Q: The target is a putative transcriptional regulator from Paenibacillus: MSVRCKLGDIMKQRGLSNKEVVELTGVSRNTITSLAANATKRIDYDTLEGLCRGLGITPGDLIEYVPNDNPKTP

The starting nanobody, numbered sequentially along its chain, is: ELQLVESGGGLVQAGGSLTVSCAASGFTISKVIMHWSRQAPGKERELVATIFPDGRLYYADTVKGRFTISRDNAKNTLYLQMNSLKPEDTAMYYCAREDPRDPTIMYWGQGTQVTVSG

The two are predicted to dock like this:
Amino acid sequence: MSVRCKLGDIMKQRGLSNKEVVELTGVSRNTITSLAANATKRIDYDTLEGLCRGLGITPGDLIEYVPNDNPKTP
Amino acid sequence: ELQLVESGGGLVQAGGSLTVSCAASGFTISKVIMHWSRQAPGKERELVATIFPDGRLYYADTVKGRFTISRDNAKNTLYLQMNSLKPEDTAMYYCAREDPRDPTIMYWGQGTQVTVSG
């Protein structure tokens, strides 16, 4: 089961560095790094609001659910 | 059909100015996030500027204070005014439209070349 954050994909597509995302959103650099790498299982609503407002996206743009059994068997 | 056509590139001396344009068709530019990006030979494409539907602007640090992004909604055209040009601004300049439902999907024009000598 995979719920993932697309922040890293969005950053790559827009060509944004971590520093630039901090400037746009006010979200801490450590939080941005963790979310972009999908290294965390949680996002609080303040962080979600900052990302959405700063990047001009909705929560549904940022978080996706892929209802599959995981990456292909092994 | 959806199209982005850049124009206005050329050769300019360092310290000079140039404006590039992106004529859009098939969608309304004021309703989506629009970007200018550039790619120099052997380098990755990098963001130059963004204009949001609500009019908020964002500029990369490398161009802040020198470049201005704007749009003319009546002509459905995006602009990038470039002042105080430097040789390191030499690149192919692309306009890009974000998919309004998926920010990981971009539609790109073919680009216009800007070359800064001197």

A: All structures and outcomes here are computed predictions, untested by experiment.

Q: How does the binder mutation P103A fare against the target?

A: Far worse than the parent, in the prediction. P103 in CDR3 rests against target I10, I57 and D61, and with alanine no reliable binding mode emerges. The proline ring probably supplies both nonpolar contact and loop rigidity.

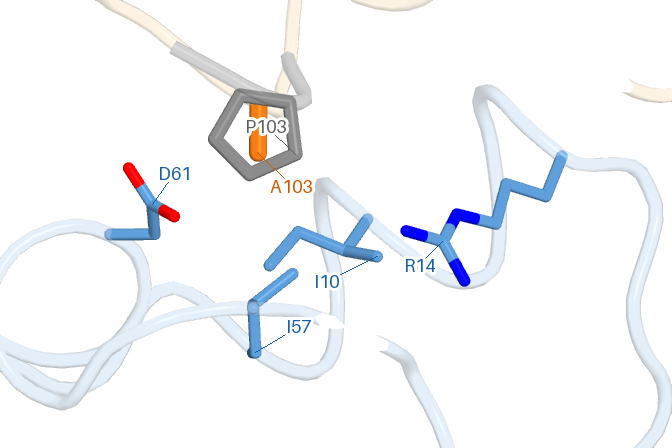
P103A, with the old side chain gray, the new one orange, and target I10, R14, I57 and D61 blue. In every panel, a dashed line is a polar contact in that particular model; the text follows the consensus of the predictions, so the two can differ.

Q: F52P+R56H+T104I would impair recognition. True?

A: True, predicted recognition suffers badly. In the parent's CDR2, F52 lies against target L55 and G56, while R56 hydrogen-bonds to the backbone of target R53 and G54. Binder T104 meets target K6, D9 and Q13. The candidate has no convincing placement, and no single mutation can be blamed.

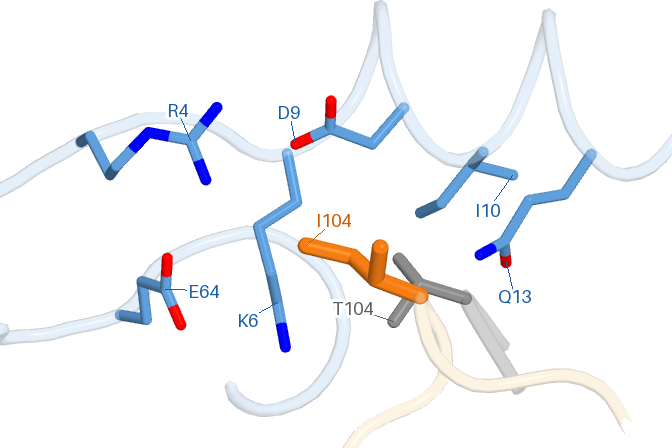
T104I beside target K6, D9, I10 and Q13.

Q: Is M106Y predicted to bind more strongly?

A: No, it appears to bind more weakly. The CDR3 methionine touches target Q13 and R14, whereas tyrosine keeps only Q13, and binder T104 also loses target K6. A flexible side chain may follow the arginine better than a rigid ring.

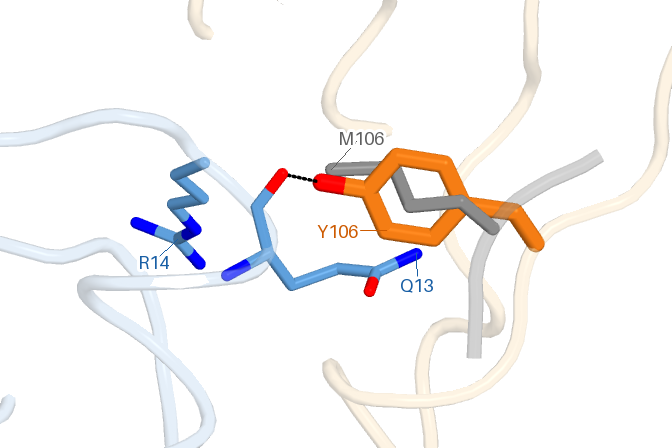
M106Y beside target Q13 and R14.

Q: Tell me what F52S+R56S+E98Y does to affinity.

A: It sharply lowers predicted affinity, leaving no dependable pose. The serines probably lack the reach of binder F52 and R56 toward target R53 through G56, and tyrosine cannot reproduce the salt bridge from E98 in CDR3 to target R14.

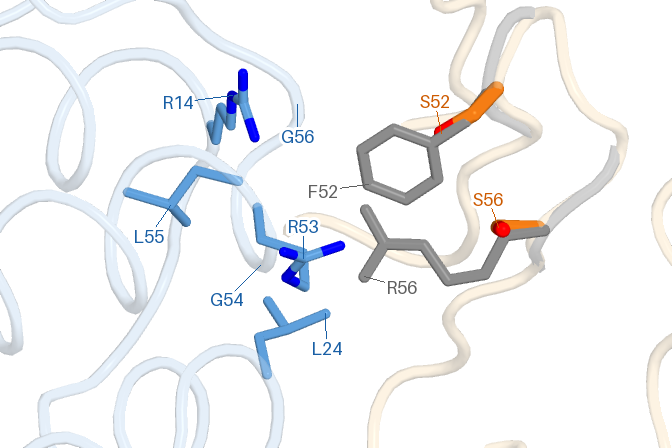
R56S and F52S overlaid on the parent's pose, near target R53, G54, L55 and G56.

Q: Does E98Y+R101H+T104N sacrifice binding strength?

A: Yes, a great deal is predicted to go, and the docking becomes uncertain. Binder R101 only grazes target D61, so likelier causes are removing the charge paired with target R14 or changing the threonine beside target D9 and Q13.

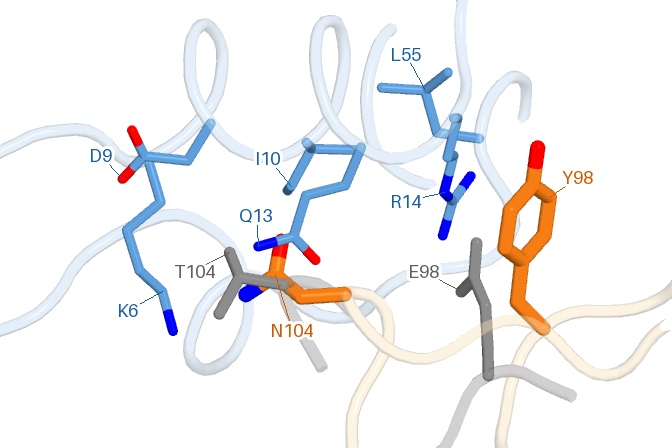
T104N and E98Y with target K6, D9, Q13 and R14.

Q: How does F52D+Y58M+T104Q compare with the parent?

A: It is modelled as far worse, with no settled pose. CDR2 gives up two rings, F52 against target L55 and G56, and Y58 against target E20 and L24, while the side chain at 104 lengthens. Placing a charge beside a leucine may add to the cost.

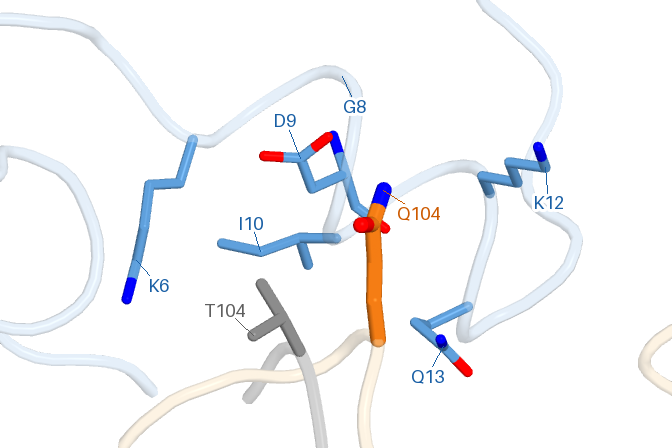
T104Q overlaid on the parent's pose, near target K6, D9, I10 and Q13.

Q: Y58H would impair recognition. True?

A: Not true; predicted recognition improves greatly, and this candidate becomes the parent. Histidine keeps the tyrosine's contacts with target E20 and L24 and adds a hydrogen bond to E20, although binder T104 loses target K6. The smaller ring plausibly puts a donor where the glutamate can reach it.

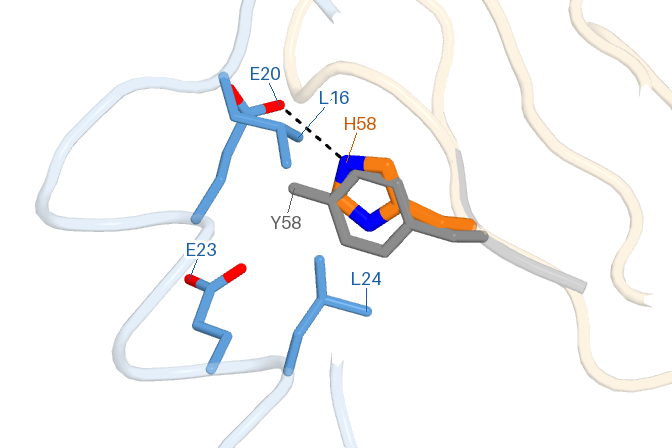
Y58H among target L16, E20, E23 and L24.

Q: Is I105Y expected to bind more strongly than this parent?

A: No, it is expected to bind more weakly. The CDR3 isoleucine just brushes target Q13, and tyrosine makes no lasting contact. So small a difference in contacts does not explain the decline.

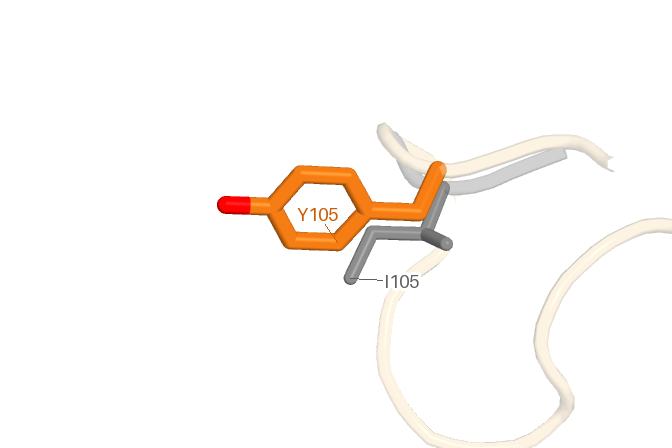
I105Y, with no target residue near enough to draw.

Q: What does D102N+P103A+I105N do to affinity?

A: Computed affinity falls steeply, and no clear pose remains. Binder D102 loses the charge it pairs with target K6, and the marginal I105 turns polar. P103A was damaging by itself earlier, so it may be sufficient here.

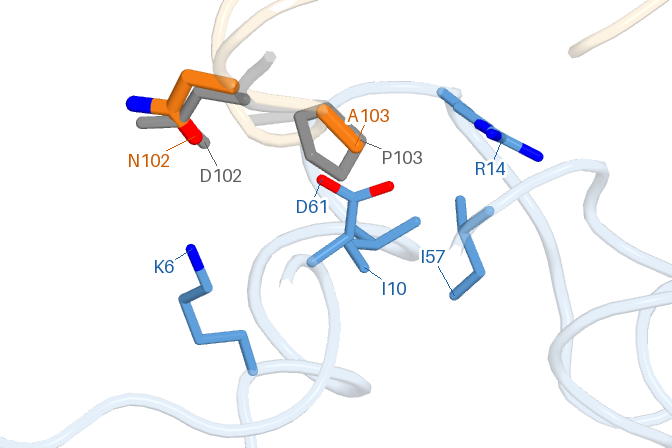
P103A and D102N with target K6, I10, I57 and D61.

Q: Does R56Y+E98Y+P103Y give up binding strength?

A: Yes, heavily, according to the prediction, which cannot place the binder reliably. Tyrosines replace a donor to the target backbone, the partner of target R14 and the proline against target I10 and I57. Aromatic bulk seems a poor substitute for this set of specific contacts.

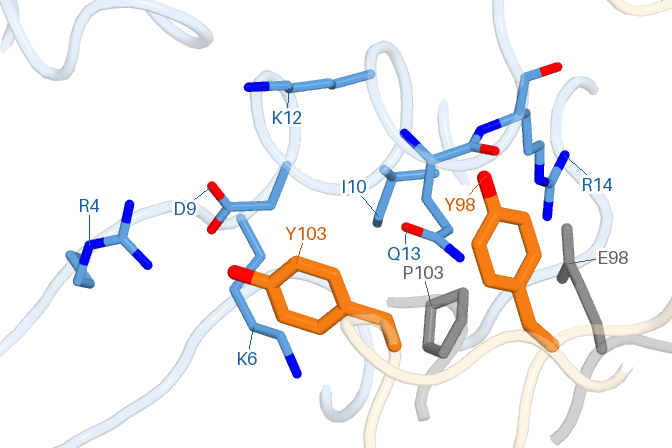
P103Y and E98Y overlaid on the parent's pose, near target I10, Q13 and R14.

Q: How does F52S+Y59G+T104V fare?

A: Far worse, with no trustworthy complex predicted. Binder Y59 scarcely reaches target E20, though glycine could loosen CDR2. The candidate also removes the ring against target L55 and G56 and the hydroxyl of T104, which sits on target D9.

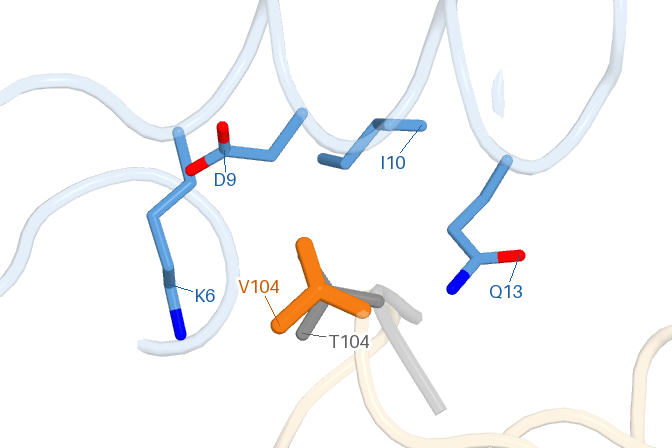
T104V beside target K6, D9, I10 and Q13.

Q: I33L+H58Y+I105Y would impair recognition. True?

A: Not true; modelled recognition improves, and all three mutations pass into the new parent. In CDR1, L33 keeps the isoleucine's contact with target G56 and adds L55. The restored Y58 lies against target E23 and L24, without the hydrogen bond to E20, and binder Y105 rests on target Q13.

The pose also shifts. Binder F52 moves from target L55 and G56 to G54, and binder H35 leaves target R14. Binder R56 gains a hydrogen bond to the backbone of target L24, and the P103 backbone gains one to target R14. Tyrosine at either 58 or 105 did worse in earlier single comparisons, so the gain seems to depend on context, and no mutation can be credited alone.

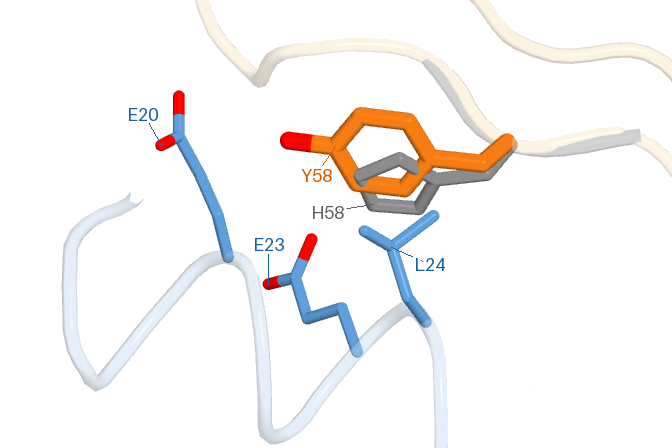
H58Y near target E20, E23 and L24, with the earlier binder overlaid on the new pose.

Q: Is R56Y+T104S+Y105K predicted to bind more strongly?

A: No, it appears far weaker, with its placement unresolved. The parent's T104 now hydrogen-bonds to target K6 and nestles against D9, I10 and Q13. Serine keeps the hydroxyl but drops the methyl, and the candidate also lacks the arginine reaching target L24 and the ring on target Q13.

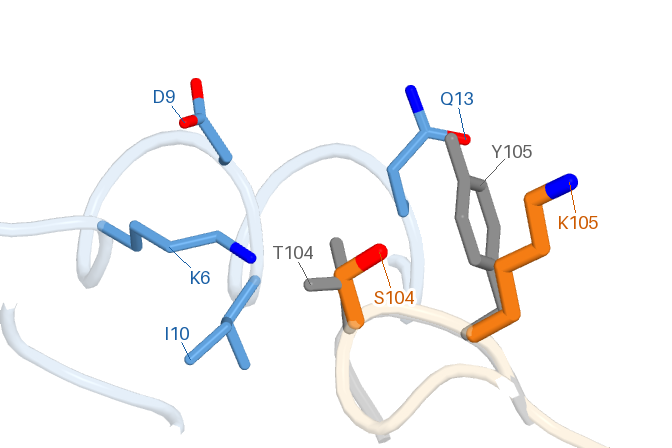
T104S and Y105K overlaid on the parent's pose, near target K6, D9, I10 and Q13.

Q: Tell me what L33F+T50I+Y58K does to affinity.

A: It greatly lowers predicted affinity. The binder shifts, with position 33 leaving target L55 and G56 for R14. Position 50 in CDR2, formerly just skimming target L24, also meets R14. Binder K58 trades target E23 and L24 for a salt bridge to E20 and a hydrogen bond to the G15 backbone.

Those gains apparently cannot repay the losses, which include binder F52 on target G54, binder R56 on target L24, and the salt bridge from the binder's framework D61 to target K19.

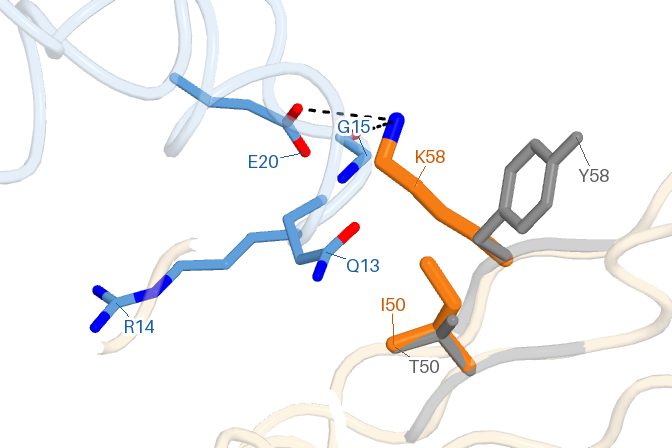
Y58K and T50I near target R14, G15 and E20, with the parent overlaid on the new pose.

Q: Does I29L+Y58H+Y105N sacrifice binding strength?

A: Yes, the predicted loss is large, and no firm pose is found. Binder I29 has no stable target contact, and Y105N removes the ring on target Q13. Histidine at 58 helped earlier, but it may not suit the shifted pose, or the other mutations may outweigh it.

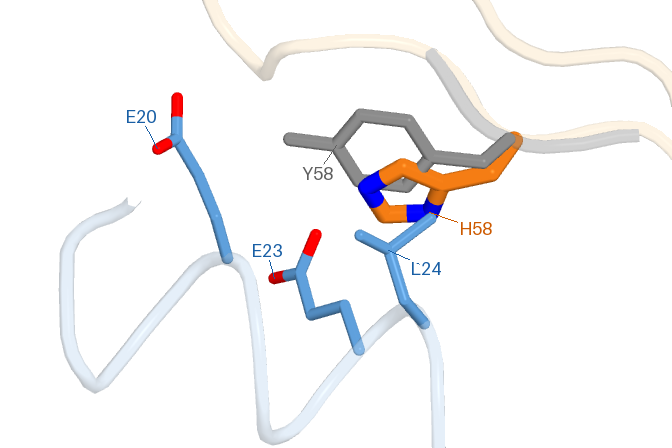
Y58H overlaid on the parent's pose, near target E20, E23 and L24.

Q: How does R56K+P103D+T104K compare with the parent?

A: Far worse in the prediction, without a credible docking. Aspartate at 103 would sit near target D61, and lysine at 104 near target K6, so like charges may repel. Lysine at 56 may also miss the backbone of target L24.

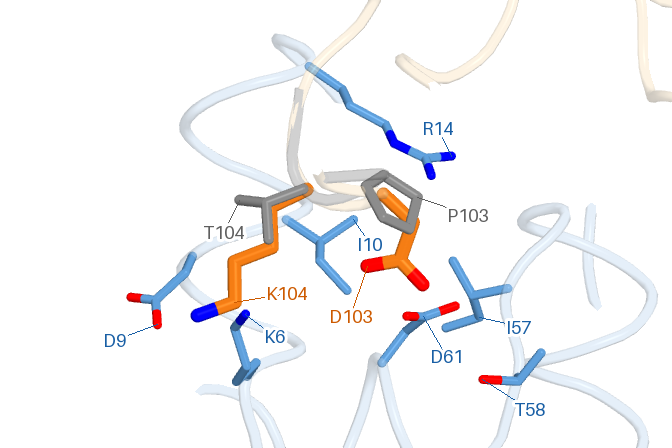
T104K and P103D overlaid on the parent's pose, near target K6, D9, I57 and D61.

Q: L33F+Y59F+Y105E would impair recognition. True?

A: True, computed recognition drops severely, and the pose is uncertain. Phenylalanine at 33 may be too bulky beside target L55 and G56, while glutamate replaces the ring on target Q13. Binder Y59 hardly contacts target E23, making it a less obvious cause.

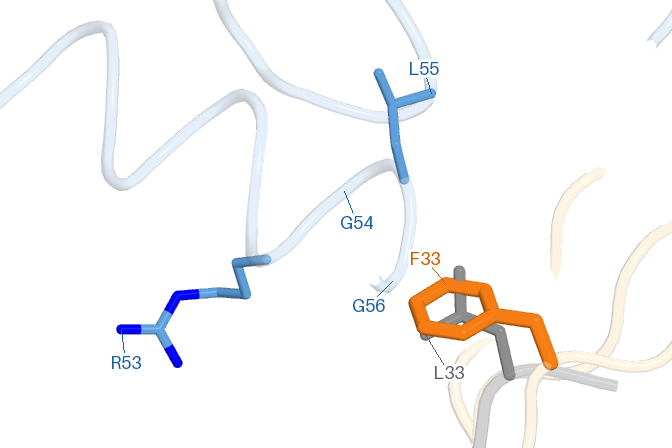
L33F beside target R53, G54, L55 and G56.

Q: Is F52L+Y58R+T104V predicted to bind more strongly?

A: No, it appears much weaker and has no well-defined pose. Both binder rings touching target L24 are replaced, and valine, though shaped like threonine, cannot make a side-chain hydrogen bond to target K6. Any of these could contribute.

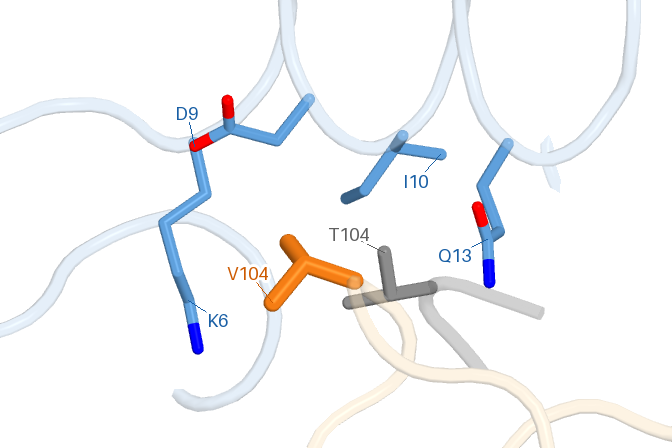
T104V among target K6, D9, I10 and Q13.

Q: Which design is best overall?

A: The one carrying I33L+I105Y relative to the start, with position 58 back to tyrosine. It is predicted to be far better than the starting nanobody, with a confidently modelled interface.

Its sequence is: ELQLVESGGGLVQAGGSLTVSCAASGFTISKVLMHWSRQAPGKERELVATIFPDGRLYYADTVKGRFTISRDNAKNTLYLQMNSLKPEDTAMYYCAREDPRDPTYMYWGQGTQVTVSG

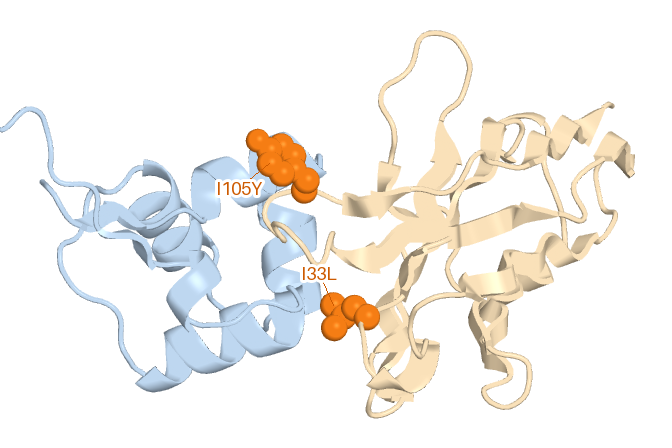
The final complex, with the target pale blue, the binder pale orange, and binder L33 and Y105 as orange spheres.

Q: What does this target want from a binder?

A: In CDR3, the predictions favor proline at 103 against target I57 and D61, and flexible methionine at 106 against target R14, both supported by single mutations. The best design also has glutamate at 98 by target R14, a small hydroxyl-bearing threonine at 104 by target K6, and tyrosine at 105 on target Q13, which is favored only in combination.

Elsewhere they favor leucine at 33 against target L55 and G56, rings at 52 and 58 around target L24, and arginine at 56 to bond with the target backbone. Whether histidine or tyrosine suits 58 seems to depend on the pose. From the framework, L47 touches target L24, and binder D61 pairs with target K19.

The predictions disfavor replacing P103, stripping the CDR2 rings, putting phenylalanine at 33, or exchanging R56, E98 or T104. Apart from P103, those warnings come from combined mutations, so each position's share remains uncertain.